Designing a nanobody against a probable Fe(2+)-trafficking protein

Our target is the probable Fe(2+)-trafficking protein of Stutzerimonas stutzeri: MTRTVNCRKYNQELPGLERPPFPGQKGEDIYNNISRQAWDDWQKHQTMLINERRLNMMNAEDRKFLQGEMDKFFSGEDYAKAEGYVPPSE

Here is our starting nanobody, numbered sequentially along its chain: EVQLVESGGGLVQPGGSLRLSCAASGFLDWLFLMGWFRQAPGQEREFVALISLYSDDTDYSDSARGRFTISRDNAKNTVYLQMNSLKPEDTGVYFCAALHLFNLGRRSEDFYWGQGTQVTVSS

Modelled complex:
Amino acid sequence: MTRTVNCRKYNQELPGLERPPFPGQKGEDIYNNISRQAWDDWQKHQTMLINERRLNMMNAEDRKFLQGEMDKFFSGEDYAKAEGYVPPSE
Amino acid sequence: EVQLVESGGGLVQPGGSLRLSCAASGFLDWLFLMGWFRQAPGQEREFVALISLYSDDTDYSDSARGRFTISRDNAKNTVYLQMNSLKPEDTGVYFCAALHLFNLGRRSEDFYWGQGTQVTVSS
Repeated sequence: MTRTVNCRKYNQELPGLERPPFPGQKGEDIYNNISRQAWDDWQKHQTMLINERRLNMMNAEDRKFLQGEMDKFFSGEDYAKAEGYVPPSE
Repeated sequence: EVQLVESGGGLVQPGGSLRLSCAASGFLDWLFLMGWFRQAPGQEREFVALISLYSDDTDYSDSARGRFTISRDNAKNTVYLQMNSLKPEDTGVYFCAALHLFNLGRRSEDFYWGQGTQVTVSS
């Protein structure tokens, strides 16, 4: 039986991932809060971004761009503060 | 979870060649780059080569360029390092490395690592 999560992207209980997609806090957050459907939808969007923007994965700025887009994709509208980045100067 | 398993290390004479392999298994959707670092005793792990899993792009350290060739199979599960014209200074443990989207640097702490395979270049 596939485990379910309350998917942050789609705001409903949906089948989740079988395991964290990568180790660490961010991987655990996705495992606990992002559905398989949302993850698969991000993979399609990521491929589109790489192709449209001609991103080079050797380039740290291009990886940073994808990281930001992933955060937006999963956050809905108000998720910037939950991404765990260096706080602005609060 | 991702597992990286290296093979192909050994003892070789100066001027010789070795081919290293790294097999990746597990949940691979997040991998963007794979490659090789090496570590001599008492030294920090140093960059050798990287390859993109999304294109043909490669990068090499200055010491590797011209002598080593990184490649991957079509399934993107296995990465190879062909090492030619080996020198004693190439001696060390060679680690397969994988980089996911949230690691922006290419420092040793930014990668996931295999167990390493020993390469010894000595007469």

All the structures and outcomes we discuss are computed rather than measured, so real binding may differ.

1. We begin with p.Gly105Thr in the nanobody's CDR3 loop, and predicted affinity is about unchanged. The model cannot place the starting design reliably, and the new threonine only grazes target Arg63. The starting design remains the parent sequence, our best so far.

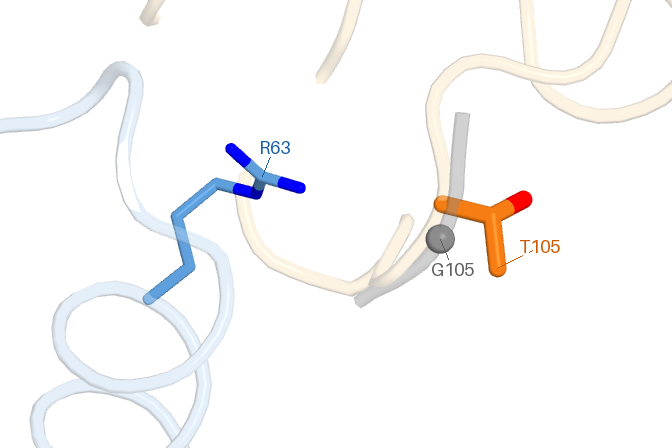
Here is p.Gly105Thr by target Arg63, with the old residue gray, the new one orange and the target blue. These views use one predicted model apiece and draw its polar contacts as dashes; the text goes by what most predictions agree on, which may be fewer bonds.

2. With p.Arg106Leu + p.Tyr112His, computed binding goes down. CDR3 gives up a positive charge and trades one ring for another, but neither version has a trustworthy placement, so contacts cannot explain the drop. We keep neither substitution.

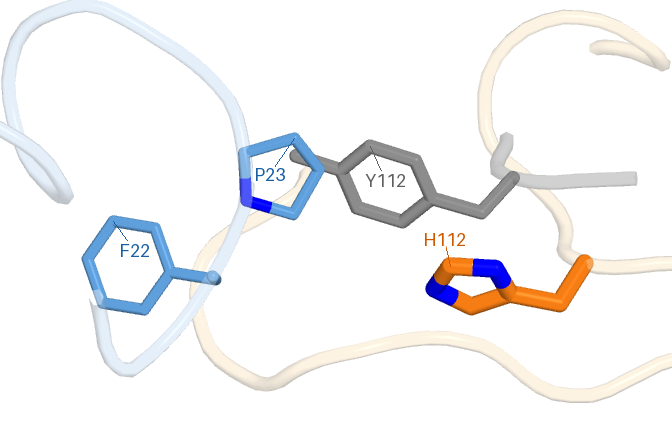
We see p.Tyr112His with target Phe22 and Pro23.

3. Next, p.Phe32Leu + p.Ser52Glu + p.Tyr112Ile is inferior by the score. Across the three loops, two aromatic rings go and an acid arrives. Again we have no dependable contacts to interpret, and the parent sequence stays.

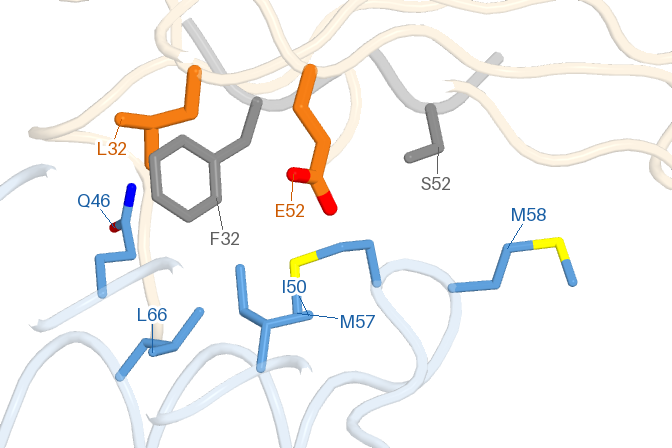
This is p.Phe32Leu + p.Ser52Glu among target Gln46, Ile50, Met57 and Met58.

4. In CDR1 we try p.Trp30Gly + p.Phe32Ile, and predicted affinity rises. A credible complex appears: Ile32 rests against target Met57 and Arg63, while Gly30 brushes target Phe22 and Trp39. Shedding bulky rings may let the loop settle, though we cannot apportion the credit. Both substitutions carry forward.

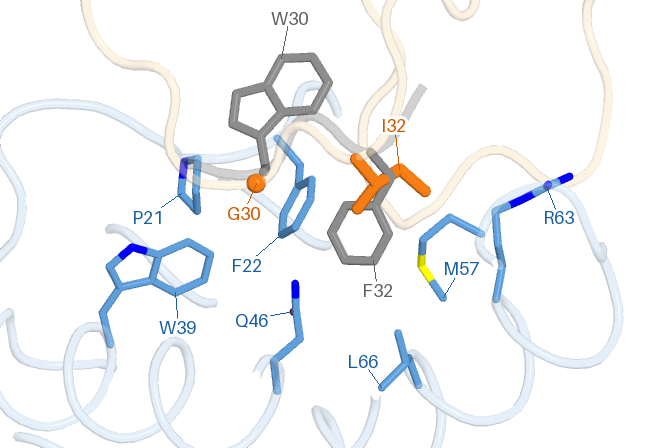
Target Phe22, Trp39, Met57 and Arg63 accompany p.Trp30Gly + p.Phe32Ile.

5. The CDR2 substitution p.Asp57Gln makes the nanobody more likely to bind, by the model. Aspartate only skims target Leu55, Asn56 and Met58, whereas glutamine hydrogen-bonds to the target backbone at Leu55 and Met57. Its longer reach and ability to donate hydrogen bonds probably help. The backbone of binder Tyr54 also gains a bond to target Asn51. We keep Gln57.

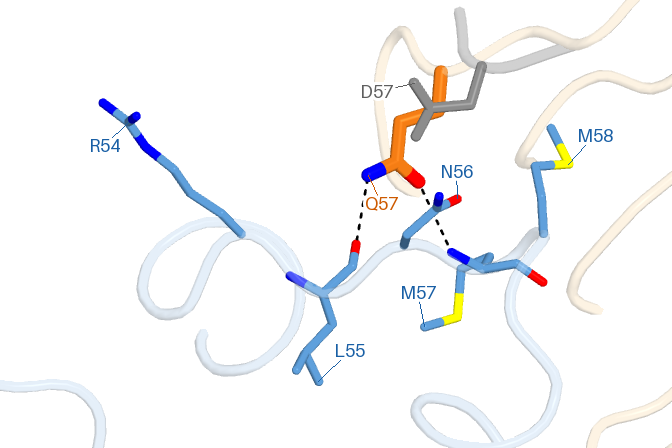
We view p.Asp57Gln along target Arg54 through Met58.

6. With p.His100Trp + p.Leu101Tyr in CDR3, computed binding goes down sharply. In the parent sequence, His100 lies against target Phe22 and Pro23, and Leu101 nestles among target Phe22, Arg63, Leu66 and Gln67. The variant cannot be placed reliably, perhaps because the larger rings crowd this surface, and we discard it.

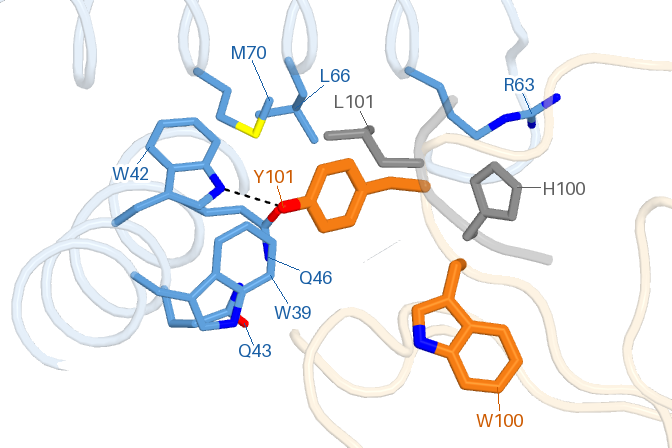
Here p.His100Trp + p.Leu101Tyr appears with target Trp39, Trp42, Arg63 and Leu66.

7. For p.Tyr54Leu + p.Leu99Asp + p.Arg106Gln, predicted affinity falls steeply. Beforehand, Tyr54 hydrogen-bonds to target Gln43 and leans on its Ile50, while Leu99 and, faintly, Arg106 touch target Arg63. Afterward the placement is uncertain. Aspartate may be a poor replacement for leucine's nonpolar contact, even beside an arginine, but that change is not isolated. None is kept.

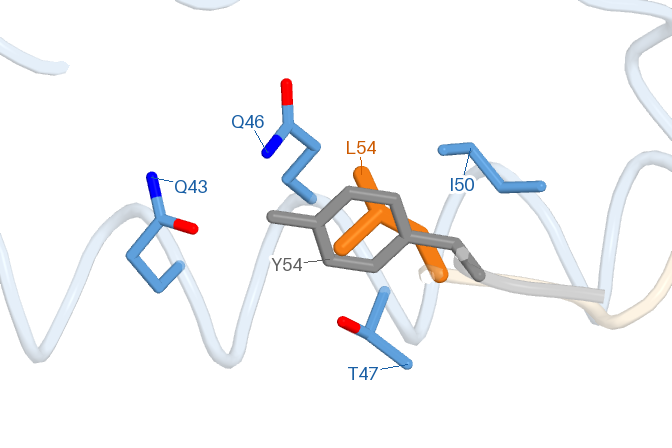
Around p.Tyr54Leu are target Gln43, Gln46, Thr47 and Ile50.

8. The substitution p.Thr58Ile is about level by the score. Either side chain at this CDR2 position merely grazes target Met58, so the extra hydrophobicity seems to find little use. We retain threonine.

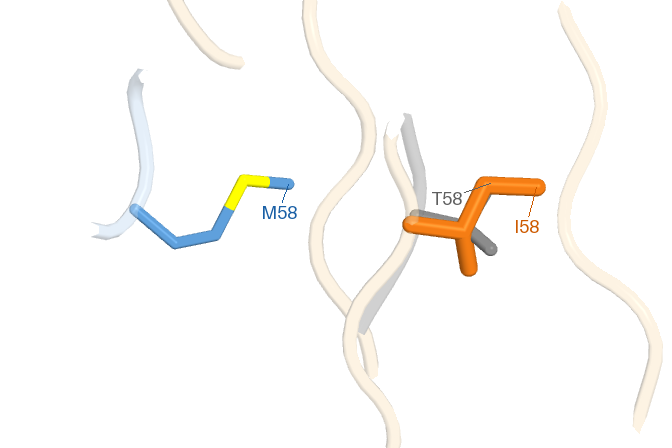
We see p.Thr58Ile beside target Met58.

9. After p.Gly26Arg + p.Asp29Asn + p.Thr58Arg, computed binding holds roughly steady. Replacing Asp29 removes a salt bridge to target Arg36 and a hydrogen bond to target Trp39. Arg26 approaches the like charge of target Arg19, and Arg58 hardly reaches target Met58. Binder Phe27 shifts from target Arg19 onto Phe22 and Pro23, which may compensate. The parent sequence stands.

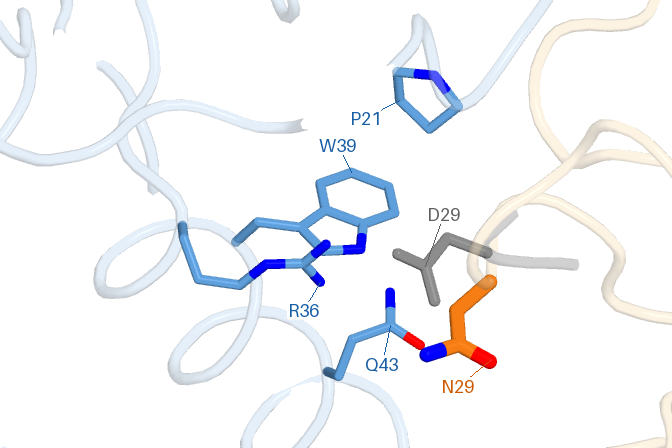
This shows p.Asp29Asn with target Pro21, Arg36, Trp39 and Gln43.

10. The combination p.Gly30Phe + p.Leu33Ile + p.Phe102Tyr is far inferior by the score. Leu33 ordinarily covers target Met57 and Met58, and Phe102 meets target Phe22, Lys26, Gln67 and Met70, but now no convincing complex forms. Renewed bulk at binder position 30 is a plausible culprit, given step 4. We drop all three.

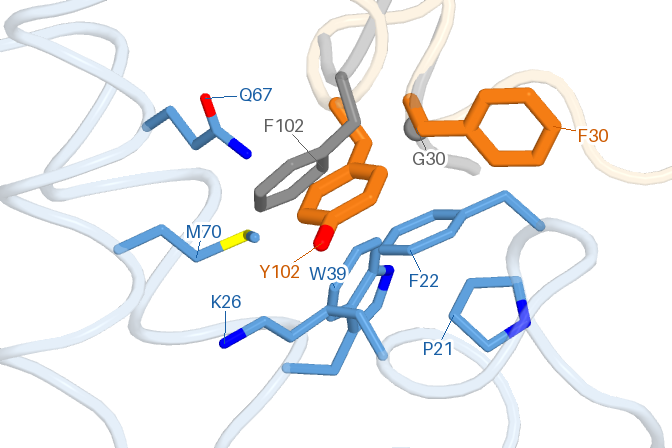
Target Pro21, Phe22, Lys26 and Trp39 appear with p.Gly30Phe + p.Phe102Tyr.

11. With p.Leu33Trp + p.Ser55Thr + p.His100Trp, the nanobody is much less likely to bind, by the model. Tryptophans replace residues already lying against the target's Met57, Met58, Phe22 and Pro23, whereas Ser55 has only glancing contacts to lose. The placement becomes unreliable, possibly through crowding, and we keep the parent sequence.

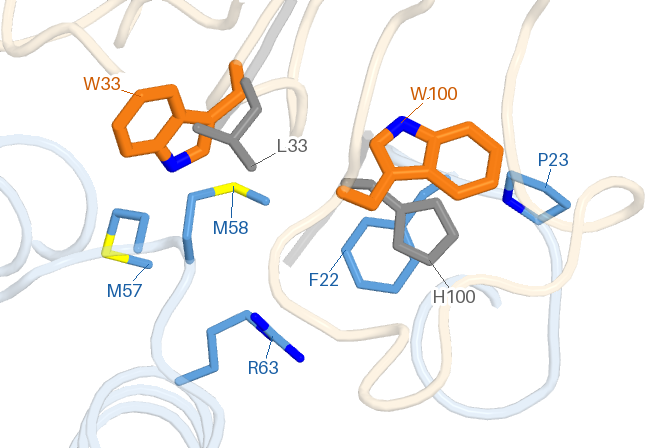
Here is p.Leu33Trp + p.His100Trp near target Phe22, Pro23, Met57 and Met58.

12. Now comes p.Tyr54Pro + p.Ser55Asn + p.Arg106Gly, and computed binding goes up. Pro54 loses tyrosine's hydrogen bonds but keeps contact with target Ile50 and gains a backbone bond to target Thr47. Asn55 hydrogen-bonds to target Asn51, which serine only brushes. Gly106 makes no lasting contact, though removing a positive charge near target Arg63 may help. All three carry forward, despite binder Gln57 losing its bond to target Leu55.

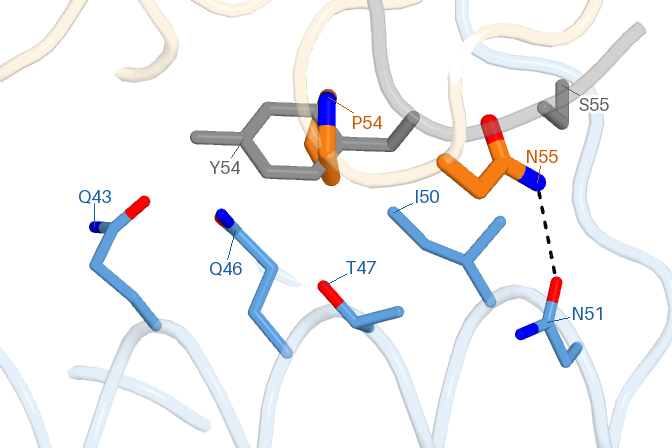
We view p.Tyr54Pro + p.Ser55Asn against target Gln43, Thr47, Ile50 and Asn51.

13. On making p.Leu101Ser, we find that predicted affinity falls. Serine preserves the backbone hydrogen bond to target Gln67 but loses leucine's packing against target Phe22, Arg63, Leu66 and Gln67. Because this substitution comes alone, we can infer that the nonpolar side chain itself matters. Leucine stays.

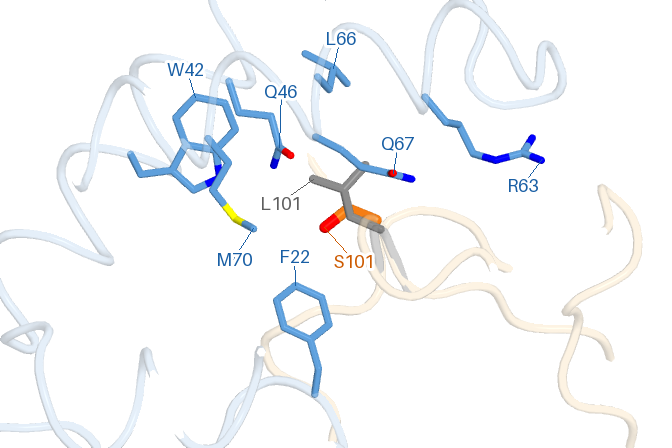
Around p.Leu101Ser lie target Phe22, Arg63, Leu66 and Gln67.

14. For p.Gly30Ser + p.Ser52Gly + p.Phe102Glu, computed binding goes down a long way. Ser30 adds packing against target Phe22 and Trp39, while Gly52 loosens contact with target Met57. Glu102 forms a salt bridge with target Lys26, but loses target Met70 and approaches the negative target Asp71. Repulsion and lost packing may outweigh the new contacts. We leave these behind.

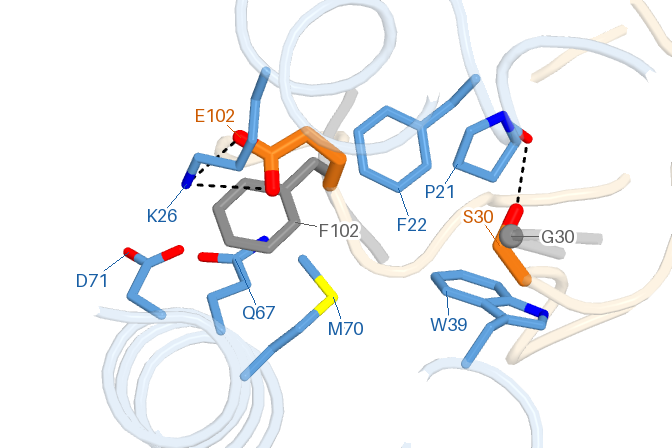
This is p.Gly30Ser + p.Phe102Glu with target Phe22, Lys26, Trp39 and Asp71.

15. The pair p.Asp29Phe + p.Ile32Trp proves greatly inferior by the score. In the parent sequence, Asp29 forms a salt bridge with target Arg36 and lies against its Pro21 and Trp39, while Ile32 meets target Met57. The variant has no dependable placement, perhaps from lost charge or excess bulk in CDR1, and is set aside.

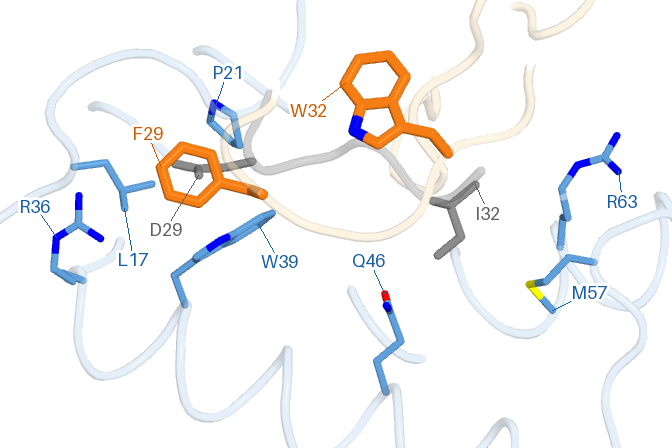
We see p.Asp29Phe + p.Ile32Trp among target Pro21, Arg36, Trp39 and Met57.

16. With p.Asp29Phe + p.Asn55Ser + p.Leu101Arg, predicted affinity falls heavily. This step replaces the acid paired with target Arg36, shortens the partner of target Asn51 and puts a charge in Leu101's largely nonpolar seat. Any of these could explain why the model no longer settles on a complex. We take none forward.

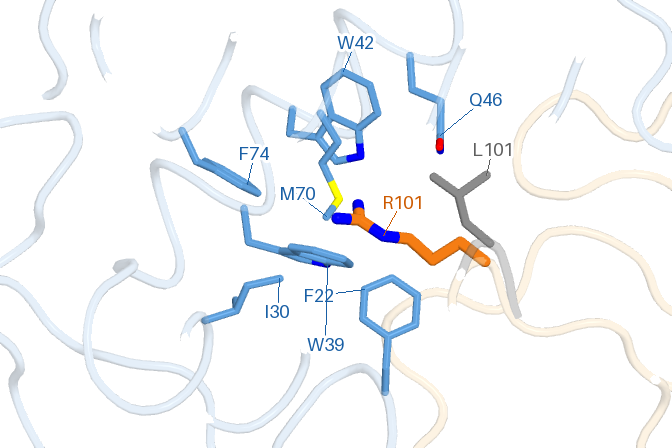
The variant, overlaid on the parent sequence's pose, shows p.Leu101Arg near target Phe22, Trp39, Trp42 and Met70.

17. After p.Leu50Lys in CDR2, the nanobody is about as likely to bind, by the model. Both residues rest against target Met58, presumably because lysine's hydrocarbon stem can stand in for leucine. The parent sequence is unchanged.

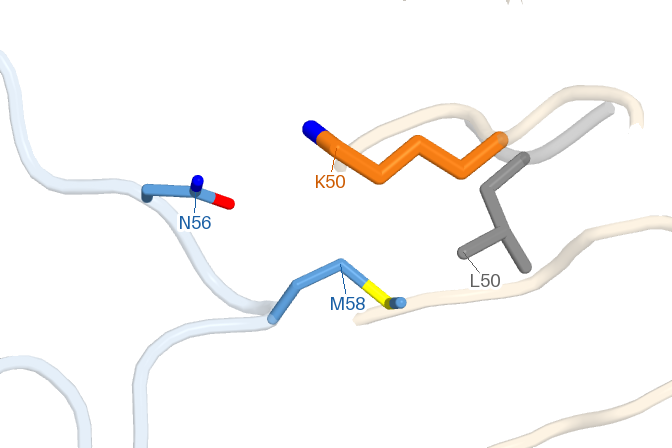
Here p.Leu50Lys is drawn with target Asn56 and Met58.

18. The combination p.Leu28Ile + p.His100Asp + p.Phe102Leu is superior by the score. Ile28 picks up faint contact with target Arg19 and Pro21. Asp100 and Leu102 both stay on target Phe22, releasing its Pro23 and Met70, respectively. Binder Val2 now reaches target Pro23, binder Phe27 adds target Pro20, and binder Asp29 switches its salt bridge from target Arg36 to Arg19. Smaller CDR3 side chains may let their neighbors settle closer. We keep all three.

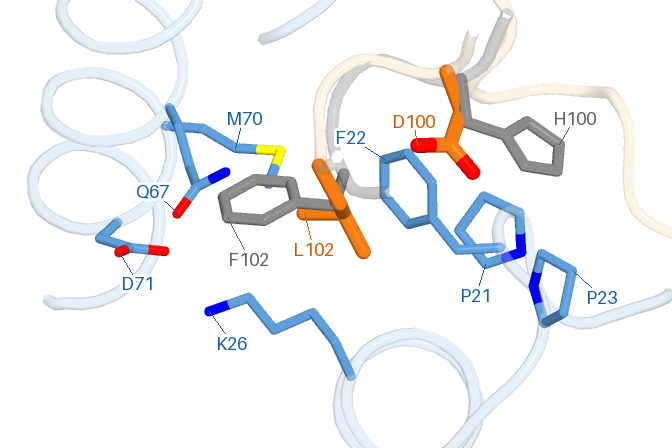
We view p.His100Asp + p.Phe102Leu with target Phe22, Pro23, Lys26 and Gln67.

Our best design combines steps 4, 5, 12 and 18, with a confidently modelled interface and predicted affinity far above the start: EVQLVESGGGLVQPGGSLRLSCAASGFIDGLILMGWFRQAPGQEREFVALISLPNDQTDYSDSARGRFTISRDNAKNTVYLQMNSLKPEDTGVYFCAALDLLNLGGRSEDFYWGQGTQVTVSS

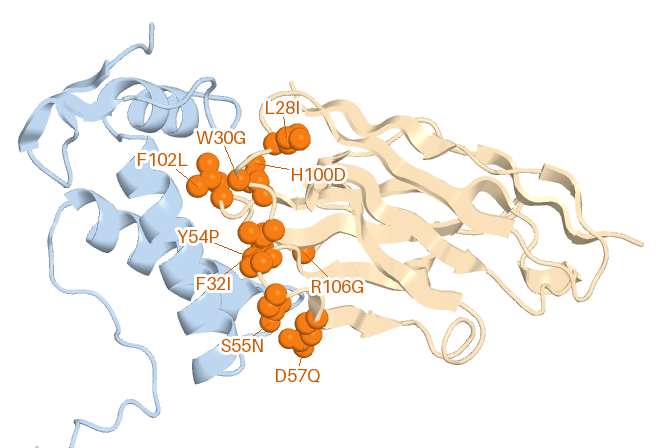
The whole complex shows the target in pale blue, the binder in pale orange and the changed side chains as orange spheres.

So what does this target want? The predictions favor moderately sized nonpolar side chains. Binder Leu101 has the clearest support, sitting among target Phe22, Arg63, Leu66, Gln67 and Met70. Binder Leu99, Leu102 and Leu104 extend that surface, and the CDR3 backbone hydrogen-bonds to target Arg63 and Gln67. Binder Ile32, Leu33 and Leu50 together cover target Met57 and Met58.

Along the target's Arg19 to Pro23 loop, the favored binder offers an aromatic Phe27, an acidic Asp29 and a tiny Gly30, whose backbone bonds to that of target Pro21. In CDR2, it sets a compact Pro54 against target Thr47 and Ile50, and the amide of Asn55 against target Asn51. Glutamine is preferred to aspartate at binder position 57, although it is not among the final interface's main contacts.

The predictions disfavor serine at binder position 101, and combinations that put large aromatics at 29, 30, 32, 33, 100 or 101, or charges at 99, 101 or 102. Since most of these substitutions arrive in groups, the overall preference for a close fit without excess bulk is firmer than the verdict on any one residue.